The target is DNA-directed RNA polymerase subunit Rpo11 from an unclassified Methanosarcina.

Target sequence: MELNIITKTNSDLEVELRGETHTLLNLLKDLLIKDDRVEAAFYDMKHVSISDPILYIKTDGTDPILILKETAAIIVAQCDEFIEIFGKAANA

Starting minibinder sequence: MSIREEIKELIKEIKELFKKYKSKKVKKILESIVDIVGKLAEILIDLGSDDPKRVIKTLRKLAKYLKA

This is the structural model for those sequences.
């Protein structure tokens, strides 16, 4: 995967996530839209054969790169929690 | 060895451990989680985050449970 920043302002971020699918983009979007600092978040895969997925984030002025990093870290924490539950169940 | 390379090696090790599992459902769920964690690690590294160390800890925890 290659991450390309297309547009970046104090409140707007447009990043290309080359080679990614609906699964990762849906996870990111679902958390982003629940964040109080995020005014809008969506991704575009209209032309999968021509272009790679593009994630759009619009914020209240909070750095959208910071928000994206925090969102990714939250998903890692959720995966870590699942692994803990899995390990306890496997050992019970 | 870089954090990116260490994560790639851990994912490879975990996928070898998956070969021991006969349940397709369990194997598929674990493969999905490992794939998601690996992709999130790439994003975190590309954005200059220090959080990829957390990804290493998560993957090592999974490997430990699979070996038990």
């Amino acid at each position: 995967m290659e991450l390309n920043i297309i547009t970046k302002t104090n409140s707007d971020l447009e990043v290309e996530l080359r080679g990614e699918t609906h699964t990762l983009l849906n996870l990111l979007k679902d958390l982003l839209i629940k964040d109080d600092r995020v005014e809008a978040a969506f991704y575009d895969m209209k032309h999968v054969s021509i272009s790679d997925p593009i994630l759009y984030i619009k914020t209240d002025g909070t750095d959208p790169i910071l928000i994206l990093k925090e969102t990714a870290a939250i998903i890692v924490a959720q995966c870590d929690e699942f692994i803990e539950i899995f390990g306890k169940a496997a050992n019970a | 060895m870089s954090i990116r390379e260490e994560i790639k090696e851990l994912i490879k090790e975990i996928k070898e451990l998956f070969k021991k599992y006969k349940s397709k459902k369990v194997k598929k769920i674990l493969e999905s989680i490992v794939d998601i964690v690996g992709k999130l690690a790439e994003i975190l590294i590309d954005l200059g985050s220090d959080d990829p160390k957390r990804v290493i800890k998560t993957l090592r925890k999974l490997a430990k449970y699979l070996k038990a």

Every structure described here, and every gain, loss or lack of change in binding, is computed rather than measured.

## Design 1: D46→W, L47→D, S49→Q

In the starting binder, the first baseline, D46 rests on target L3, L47 packs among target L3, I65, L68 and K69, and S49 grazes target K69. Mutating all three is predicted to impair binding severely. No reliable bound structure emerges. Forcing a charged aspartate into the largely nonpolar site of L47 is a plausible cause, although the mutations are not tested separately.

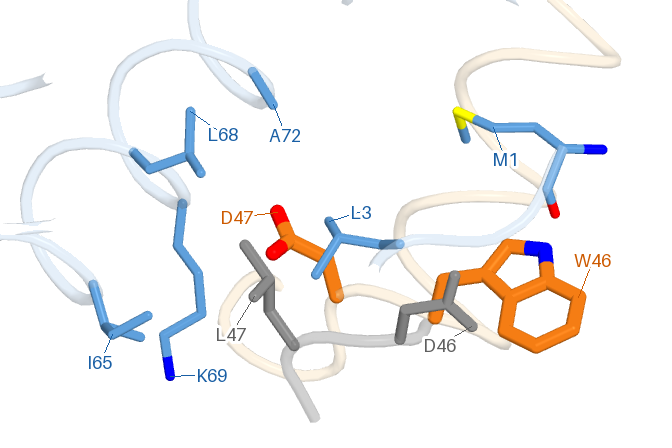
L47→D and D46→W overlaid on the baseline pose near target L3, I65, L68 and K69, with old side chains gray, new ones orange and target residues blue. Only one of the repeated predictions is pictured each time, with dashes for its possible hydrogen bonds; some don't hold up in repeat predictions, and the text doesn't count them.

## Design 2: D46→S

Binder D46, which lies against target L3, now changes alone. The calculation favors the mutation, and this design becomes the baseline. Serine keeps the same contact, so the benefit may come from removing a negative charge beside a hydrophobic side chain.

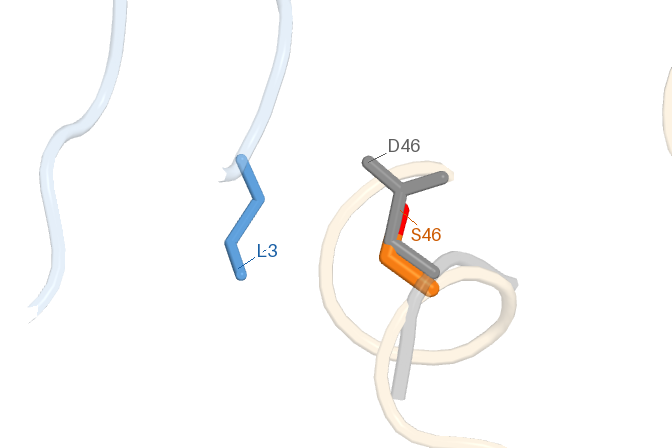
D46→S beside target L3.

## Design 3: L40→E, R54→M, T58→V

Binder L40 packs against target L24, A72, I75 and V76. R54 only brushes target V76, while T58 touches target D80 and hydrogen-bonds to it. The combination is predicted to improve binding, and all three mutations enter the baseline.

E40 keeps the leucine's contacts except for L24, M54 lies on target A73 and V76, and V58 touches D80 without the hydrogen bond. Elsewhere, binder I36 gains target C79, binder I43 gains target L28 and A72, and binder V26 draws away from target F86. The added nonpolar packing may outweigh an awkwardly placed glutamate, but no single mutation can be credited.

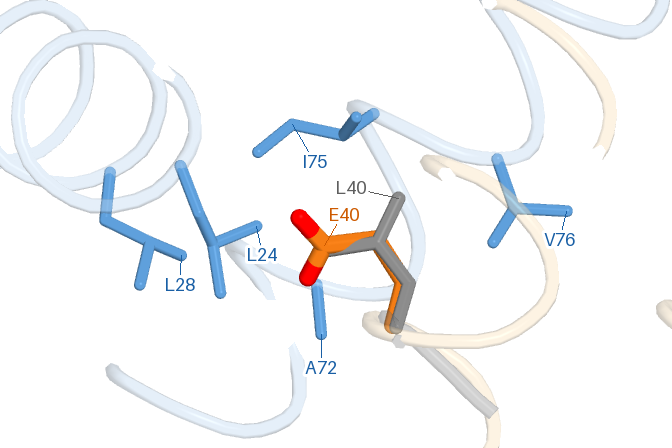
L40→E among target L24, L28, A72, I75 and V76.

## Design 4: L44→Y, L47→F, L62→H

Three binder leucines are replaced: L44 on target K69 and A72, L47 on target L3, I65, L68 and K69, and L62 on target I83 and F86. The design is strongly disfavored and yields no dependable pose. Rigid rings may fit poorly where leucines sat, and histidine also brings polarity to a hydrophobic patch.

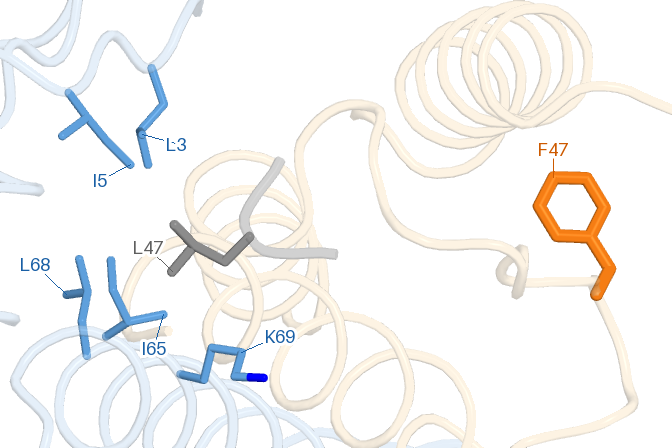
L47→F overlaid on the baseline pose near target L3, I5, I65, L68 and K69.

## Design 5: E40→P, E42→W, I43→N

On the binder's second helix, E40 contacts target A72, I75 and V76, E42 contacts target M1, and I43 reaches target M1, L3, L28 and A72. Predicted binding falls sharply, and the binder cannot be placed with confidence. Proline probably disturbs the helix, while asparagine is a poor substitute for an isoleucine surrounded by nonpolar groups.

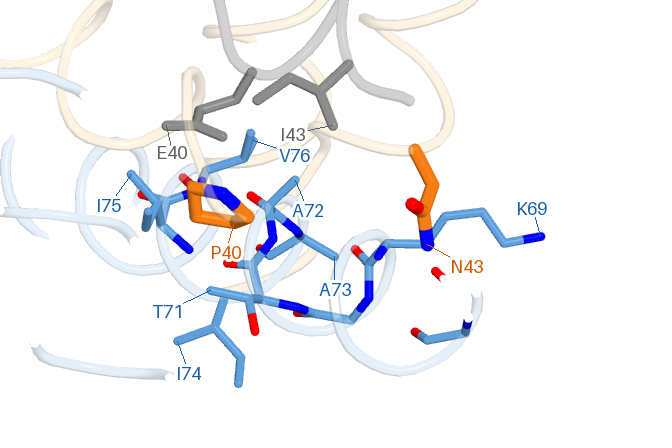
I43→N and E40→P overlaid on the baseline pose beside the target segment containing K69, A72, I75 and V76.

## Design 6: V26→I, K39→R, A68→Q

Binder V26 and A68 make only glancing contact with target F86 and N91, respectively. K39 packs on target E20 and L24 and forms a salt bridge with E20. Together the mutations are predicted to impair binding.

I26 remains marginal, Q68 packs against N91 and hydrogen-bonds to it, and R39 keeps L24 but loses E20. The lost salt bridge is visible, but that does not establish it as the cause.

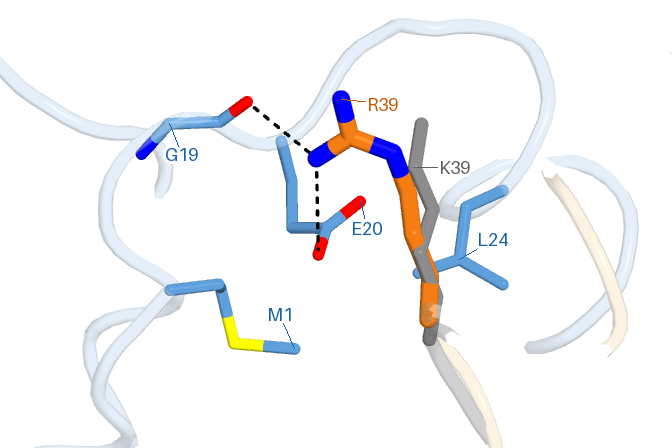
K39→R near target M1, E20 and L24.

## Design 7: K61→V

K61, on the binder's third helix, forms salt bridges with target D80 and E84 and lies against target I83. The calculation strongly disfavors valine here and finds no convincing complex. A short, uncharged side chain cannot pair with the two carboxylates, which likely accounts for the loss.

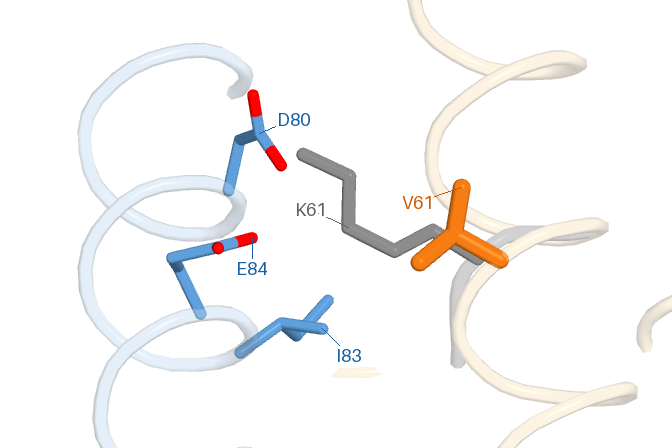
K61→V overlaid on the baseline pose near target D80, I83 and E84.

## Design 8: K61→Y

The same binder lysine, with its contacts to target D80, I83 and E84, is exchanged for tyrosine. This too is predicted to impair binding greatly, and the pose is again uncertain. Tyrosine offers reach and a hydroxyl group, so the two results together suggest that positive charge is what this site needs.

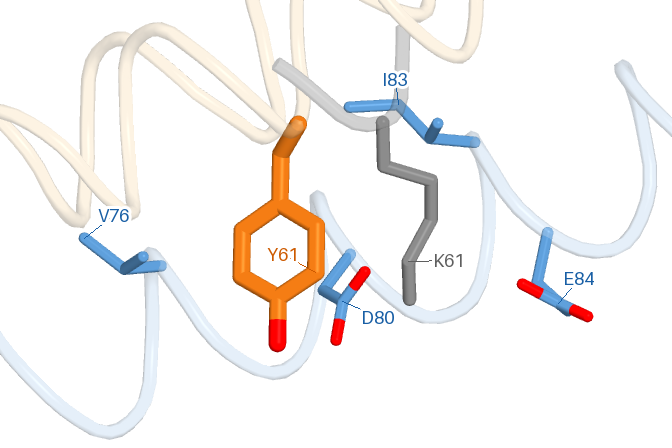
K61→Y overlaid on the baseline pose near target V76, D80, I83 and E84.

## Design 9: I29→M, L30→M, L44→F

Binder I29 rests on target F82, L30 on target F86, and L44 on target K69 and A72. Although all three positions stay hydrophobic, the design is heavily disfavored.

M29 keeps F82, M30 touches both phenylalanines, and F44 shifts off K69 to lie on target A72, A73 and V76. Binder L47 gains a backbone hydrogen bond with target K69, while binder K61 loses its packing on target I83. The fit may be distorted, but these contacts do not readily explain so large a penalty.

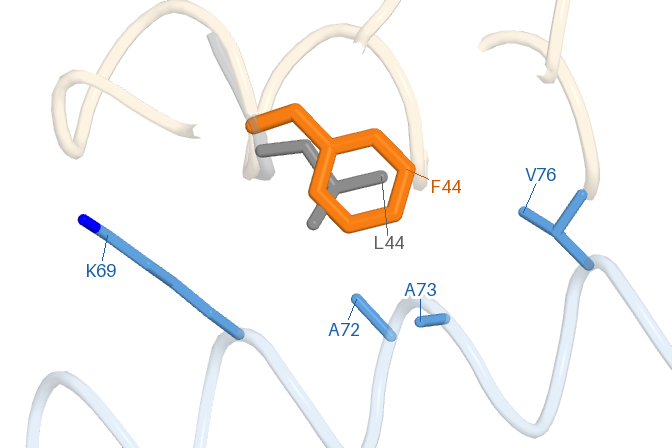
L44→F near target K69, A72, A73 and V76.

## Design 10: K39→S

Binder K39 lies against target L24 and pairs with the charge of target E20. Replacing it with serine leaves predicted binding essentially unchanged, so the baseline stands. S39 hydrogen-bonds to E20 and still touches L24, and binder I43 gains target L68. This salt bridge appears replaceable, which cautions against blaming its loss alone for the result of design 6.

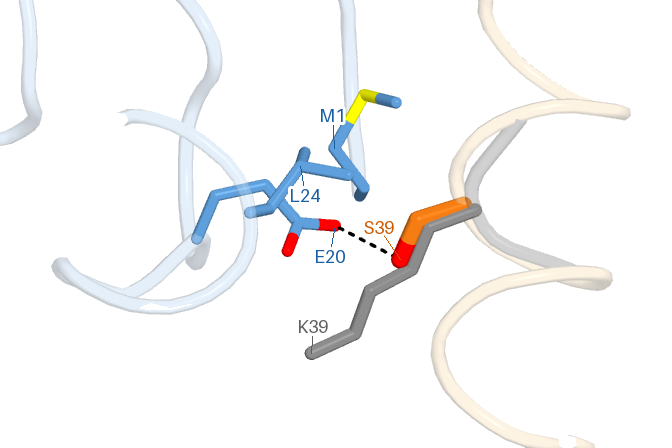
K39→S near target M1, E20 and L24.

## Design 11: K25→R, V37→L, E40→A

Binder K25 has no consistent target contact, V37 touches target C79, and E40 lies on target A72, I75 and V76. The calculation favors this set, and all three mutations are carried into the baseline.

R25 stays clear of the target. L37 spans V76 and C79, A40 touches only I75, and binder I36 loses target L27. A reasonable inference is that alanine removes a charge from a nonpolar surface while the longer leucine takes over the contact with V76, though their contributions cannot be separated.

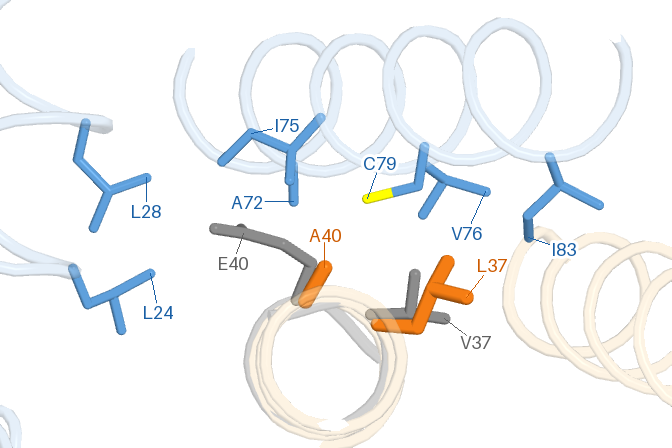
E40→A and V37→L near target A72, I75, V76 and C79.

## Design 12: I3→V

I3, in the binder's first helix, makes no lasting contact with the target. The mutation is neutral in the calculation and is not kept. Valine makes no contact either, consistent with a conservative change away from the interface.

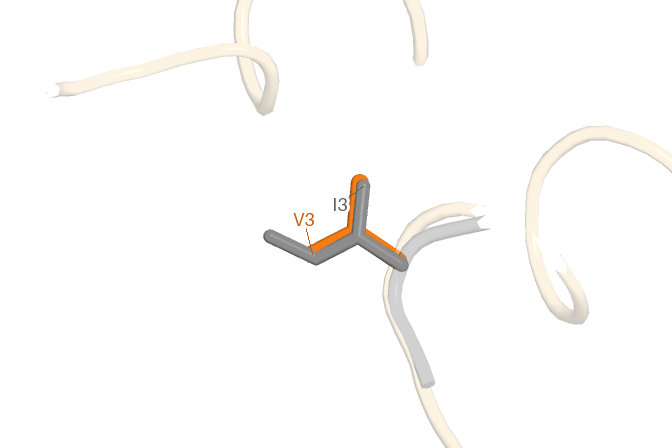
I3→V, with no target residue close enough to be drawn.

## Design 13: Y65→I

Binder Y65 packs against target I83 and G87 and hydrogen-bonds to target E84. With isoleucine, predicted binding is about the same, and the baseline keeps tyrosine. The new side chain retains I83 and G87 and adds target F86, which may offset the missing hydrogen bond.

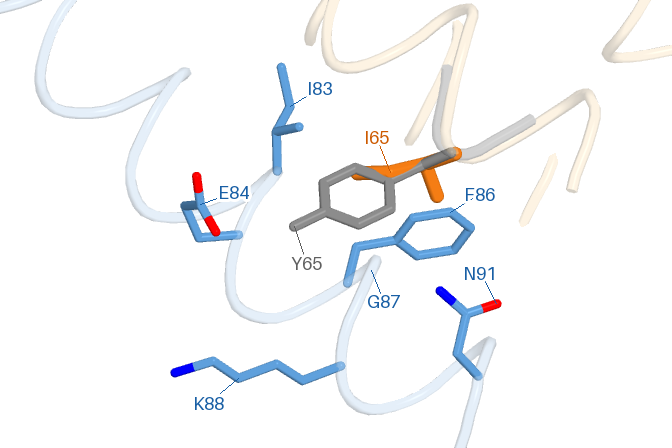
Y65→I near target I83, E84, F86 and G87.

## Design 14: V26→N, I33→M, S46→G

Binder V26 skims target F86, I33 sits among target C79, F82 and I83, and S46 touches target L3. These mutations are predicted to impair binding substantially.

N26 still skims F86, M33 keeps all three partners, and G46 loses steady contact with the target. So small a change in contacts says little about the cause. Glycine and asparagine may destabilize the second helix, or flexible methionine may fit less snugly than isoleucine.

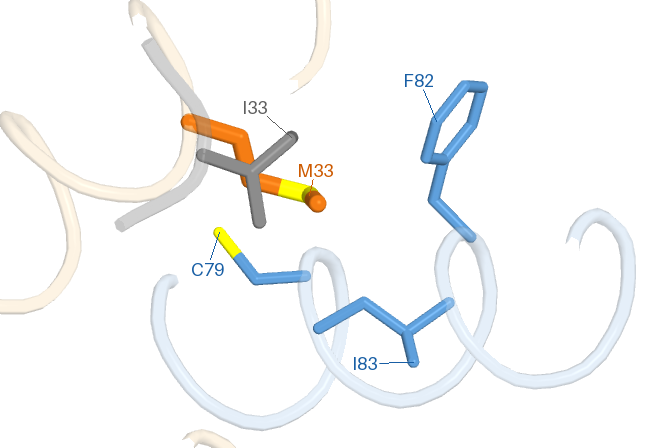
I33→M among target C79, F82 and I83.

## Design 15: A68→N

The binder's last residue, A68, is just within reach of target N91. The calculation shows no clear preference for asparagine, and alanine stays. The contact remains faint, suggesting that this terminus contributes little.

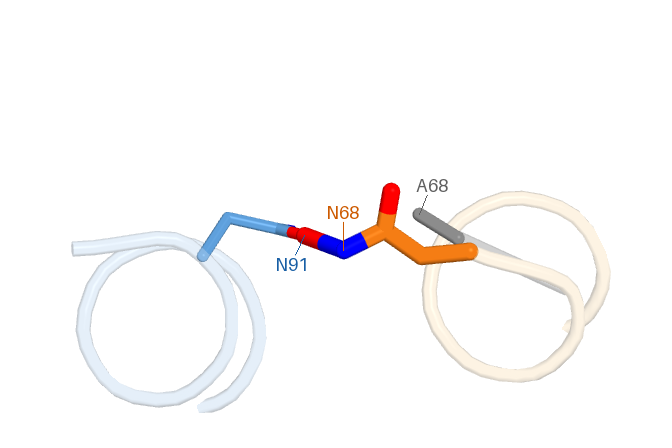
A68→N beside target N91.

## Design 16: L30→E

Binder L30 packs against the ring of target F86. Glutamate at this position is strongly disfavored. It makes no steady target contact, and binder Y21 and K61 also lose their packing on target F86 and E84, respectively. A charge apparently cannot replace leucine against the aromatic ring, and the disturbance seems to spread to nearby contacts.

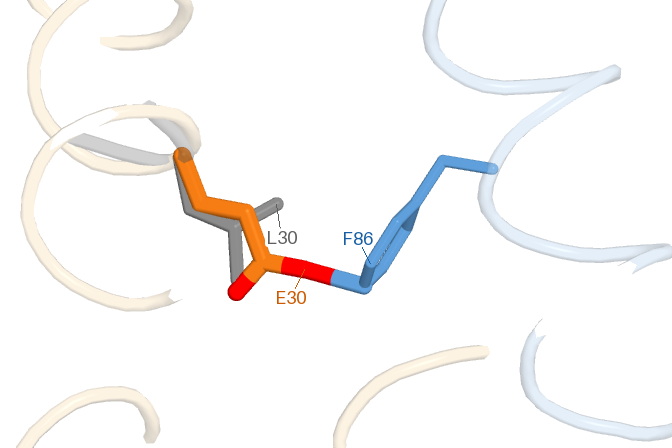
L30→E beside target F86.

## Design 17: K39→I, G48→T, K61→N

Binder K39 forms a salt bridge with target E20 and touches target L24, while G48 grazes target K69. K61 bridges target D80 and E84 and packs on I83 and E84. The calculation predicts a large loss of binding.

I39 touches E20 and L24 without a salt bridge, T48 remains peripheral, and N61 scarcely reaches D80 and I83. Binder A40 also loses target I75. Given designs 7 and 8, removal of the charge at position 61 is the likeliest cause.

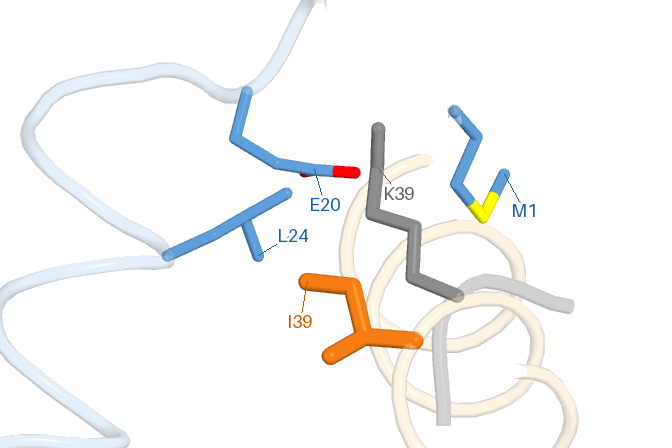
K39→I near target M1, E20 and L24.

## Design 18: V26→T, S46→Q, M54→N

Binder V26 lies at the fringe of target F86, S46 rests on target L3, and M54 rests on target V76. The net predicted effect is neutral, and the baseline is retained.

T26 remains at the fringe. Q46 packs on target E2 and L3 and hydrogen-bonds to the backbone of target M1 and L3, whereas N54 has no steady contact. A gain at one site may cancel a loss at the other, or both may matter little.

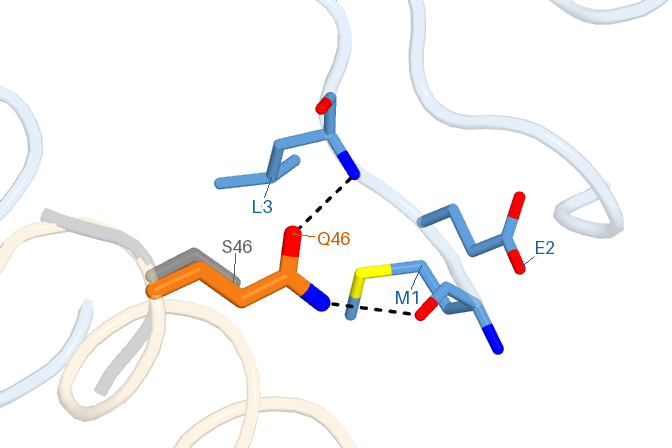
S46→Q near target M1, E2 and L3.

## Design 19: I36→M, L47→H, K61→Y

Binder I36 touches target C79, L47 nestles among target L3, I65, L68 and K69, and K61 engages target D80, I83 and E84. The design is strongly disfavored, with no trustworthy bound structure. K61→Y had a similar effect alone, so the result says little about the other two mutations.

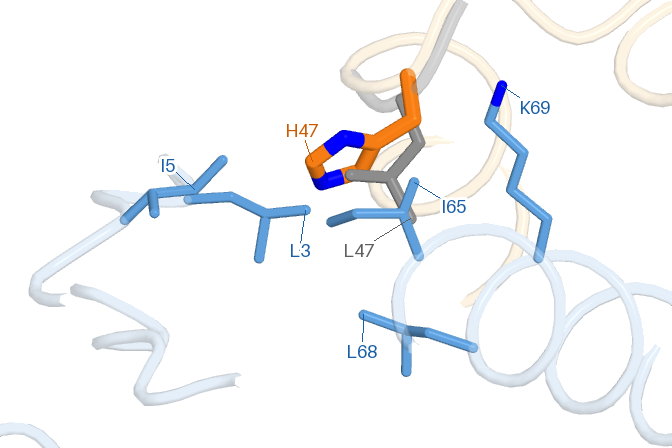
L47→H overlaid on the baseline pose near target L3, I5, I65, L68 and K69.

## The final design

Design 11 is the best overall. It differs from the start by K25→R, V37→L, L40→A, D46→S, R54→M and T58→V. It is predicted to bind far better than the starting binder, and its interface is modelled with confidence.

Final sequence: MSIREEIKELIKEIKELFKKYKSKRVKKILESIVDILGKAAEILISLGSDDPKMVIKVLRKLAKYLKA

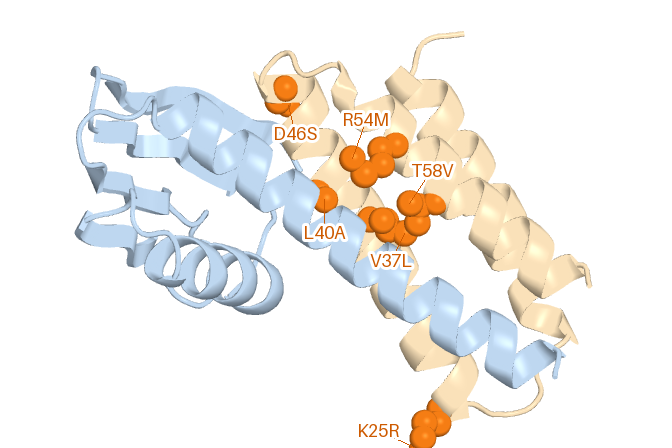
The final complex, with the target pale blue, the binder pale orange and the side chains that differ from the start as orange spheres.

## What the target wants

The predictions favor a mostly hydrophobic face on the binder's second and third helices, supported by one key charge. Single mutations give the clearest evidence: lysine at binder position 61 to pair with target D80 and E84, leucine at 30 against target F86, and serine in place of aspartate at 46 beside target L3.

In the favored model, binder I29, I33, I36, L37 and L62 cover target C79, F82 and I83, while M54 and V55 meet target V76 and a small A40 meets target I75. Binder I43, L44 and L47 fill the area around target L3, I65, L68, K69 and A72. Every design that replaces one of these last three is disfavored, though always alongside other mutations. There is more freedom at binder positions 3, 39, 65 and 68, which each accept a substitution with little predicted effect.

The calculations argue against removing the charge at 61 or placing an acid at 30. Less directly, they discourage polar residues at 43 and 47, aromatic rings at 44 and 47, and proline or glycine within the second helix.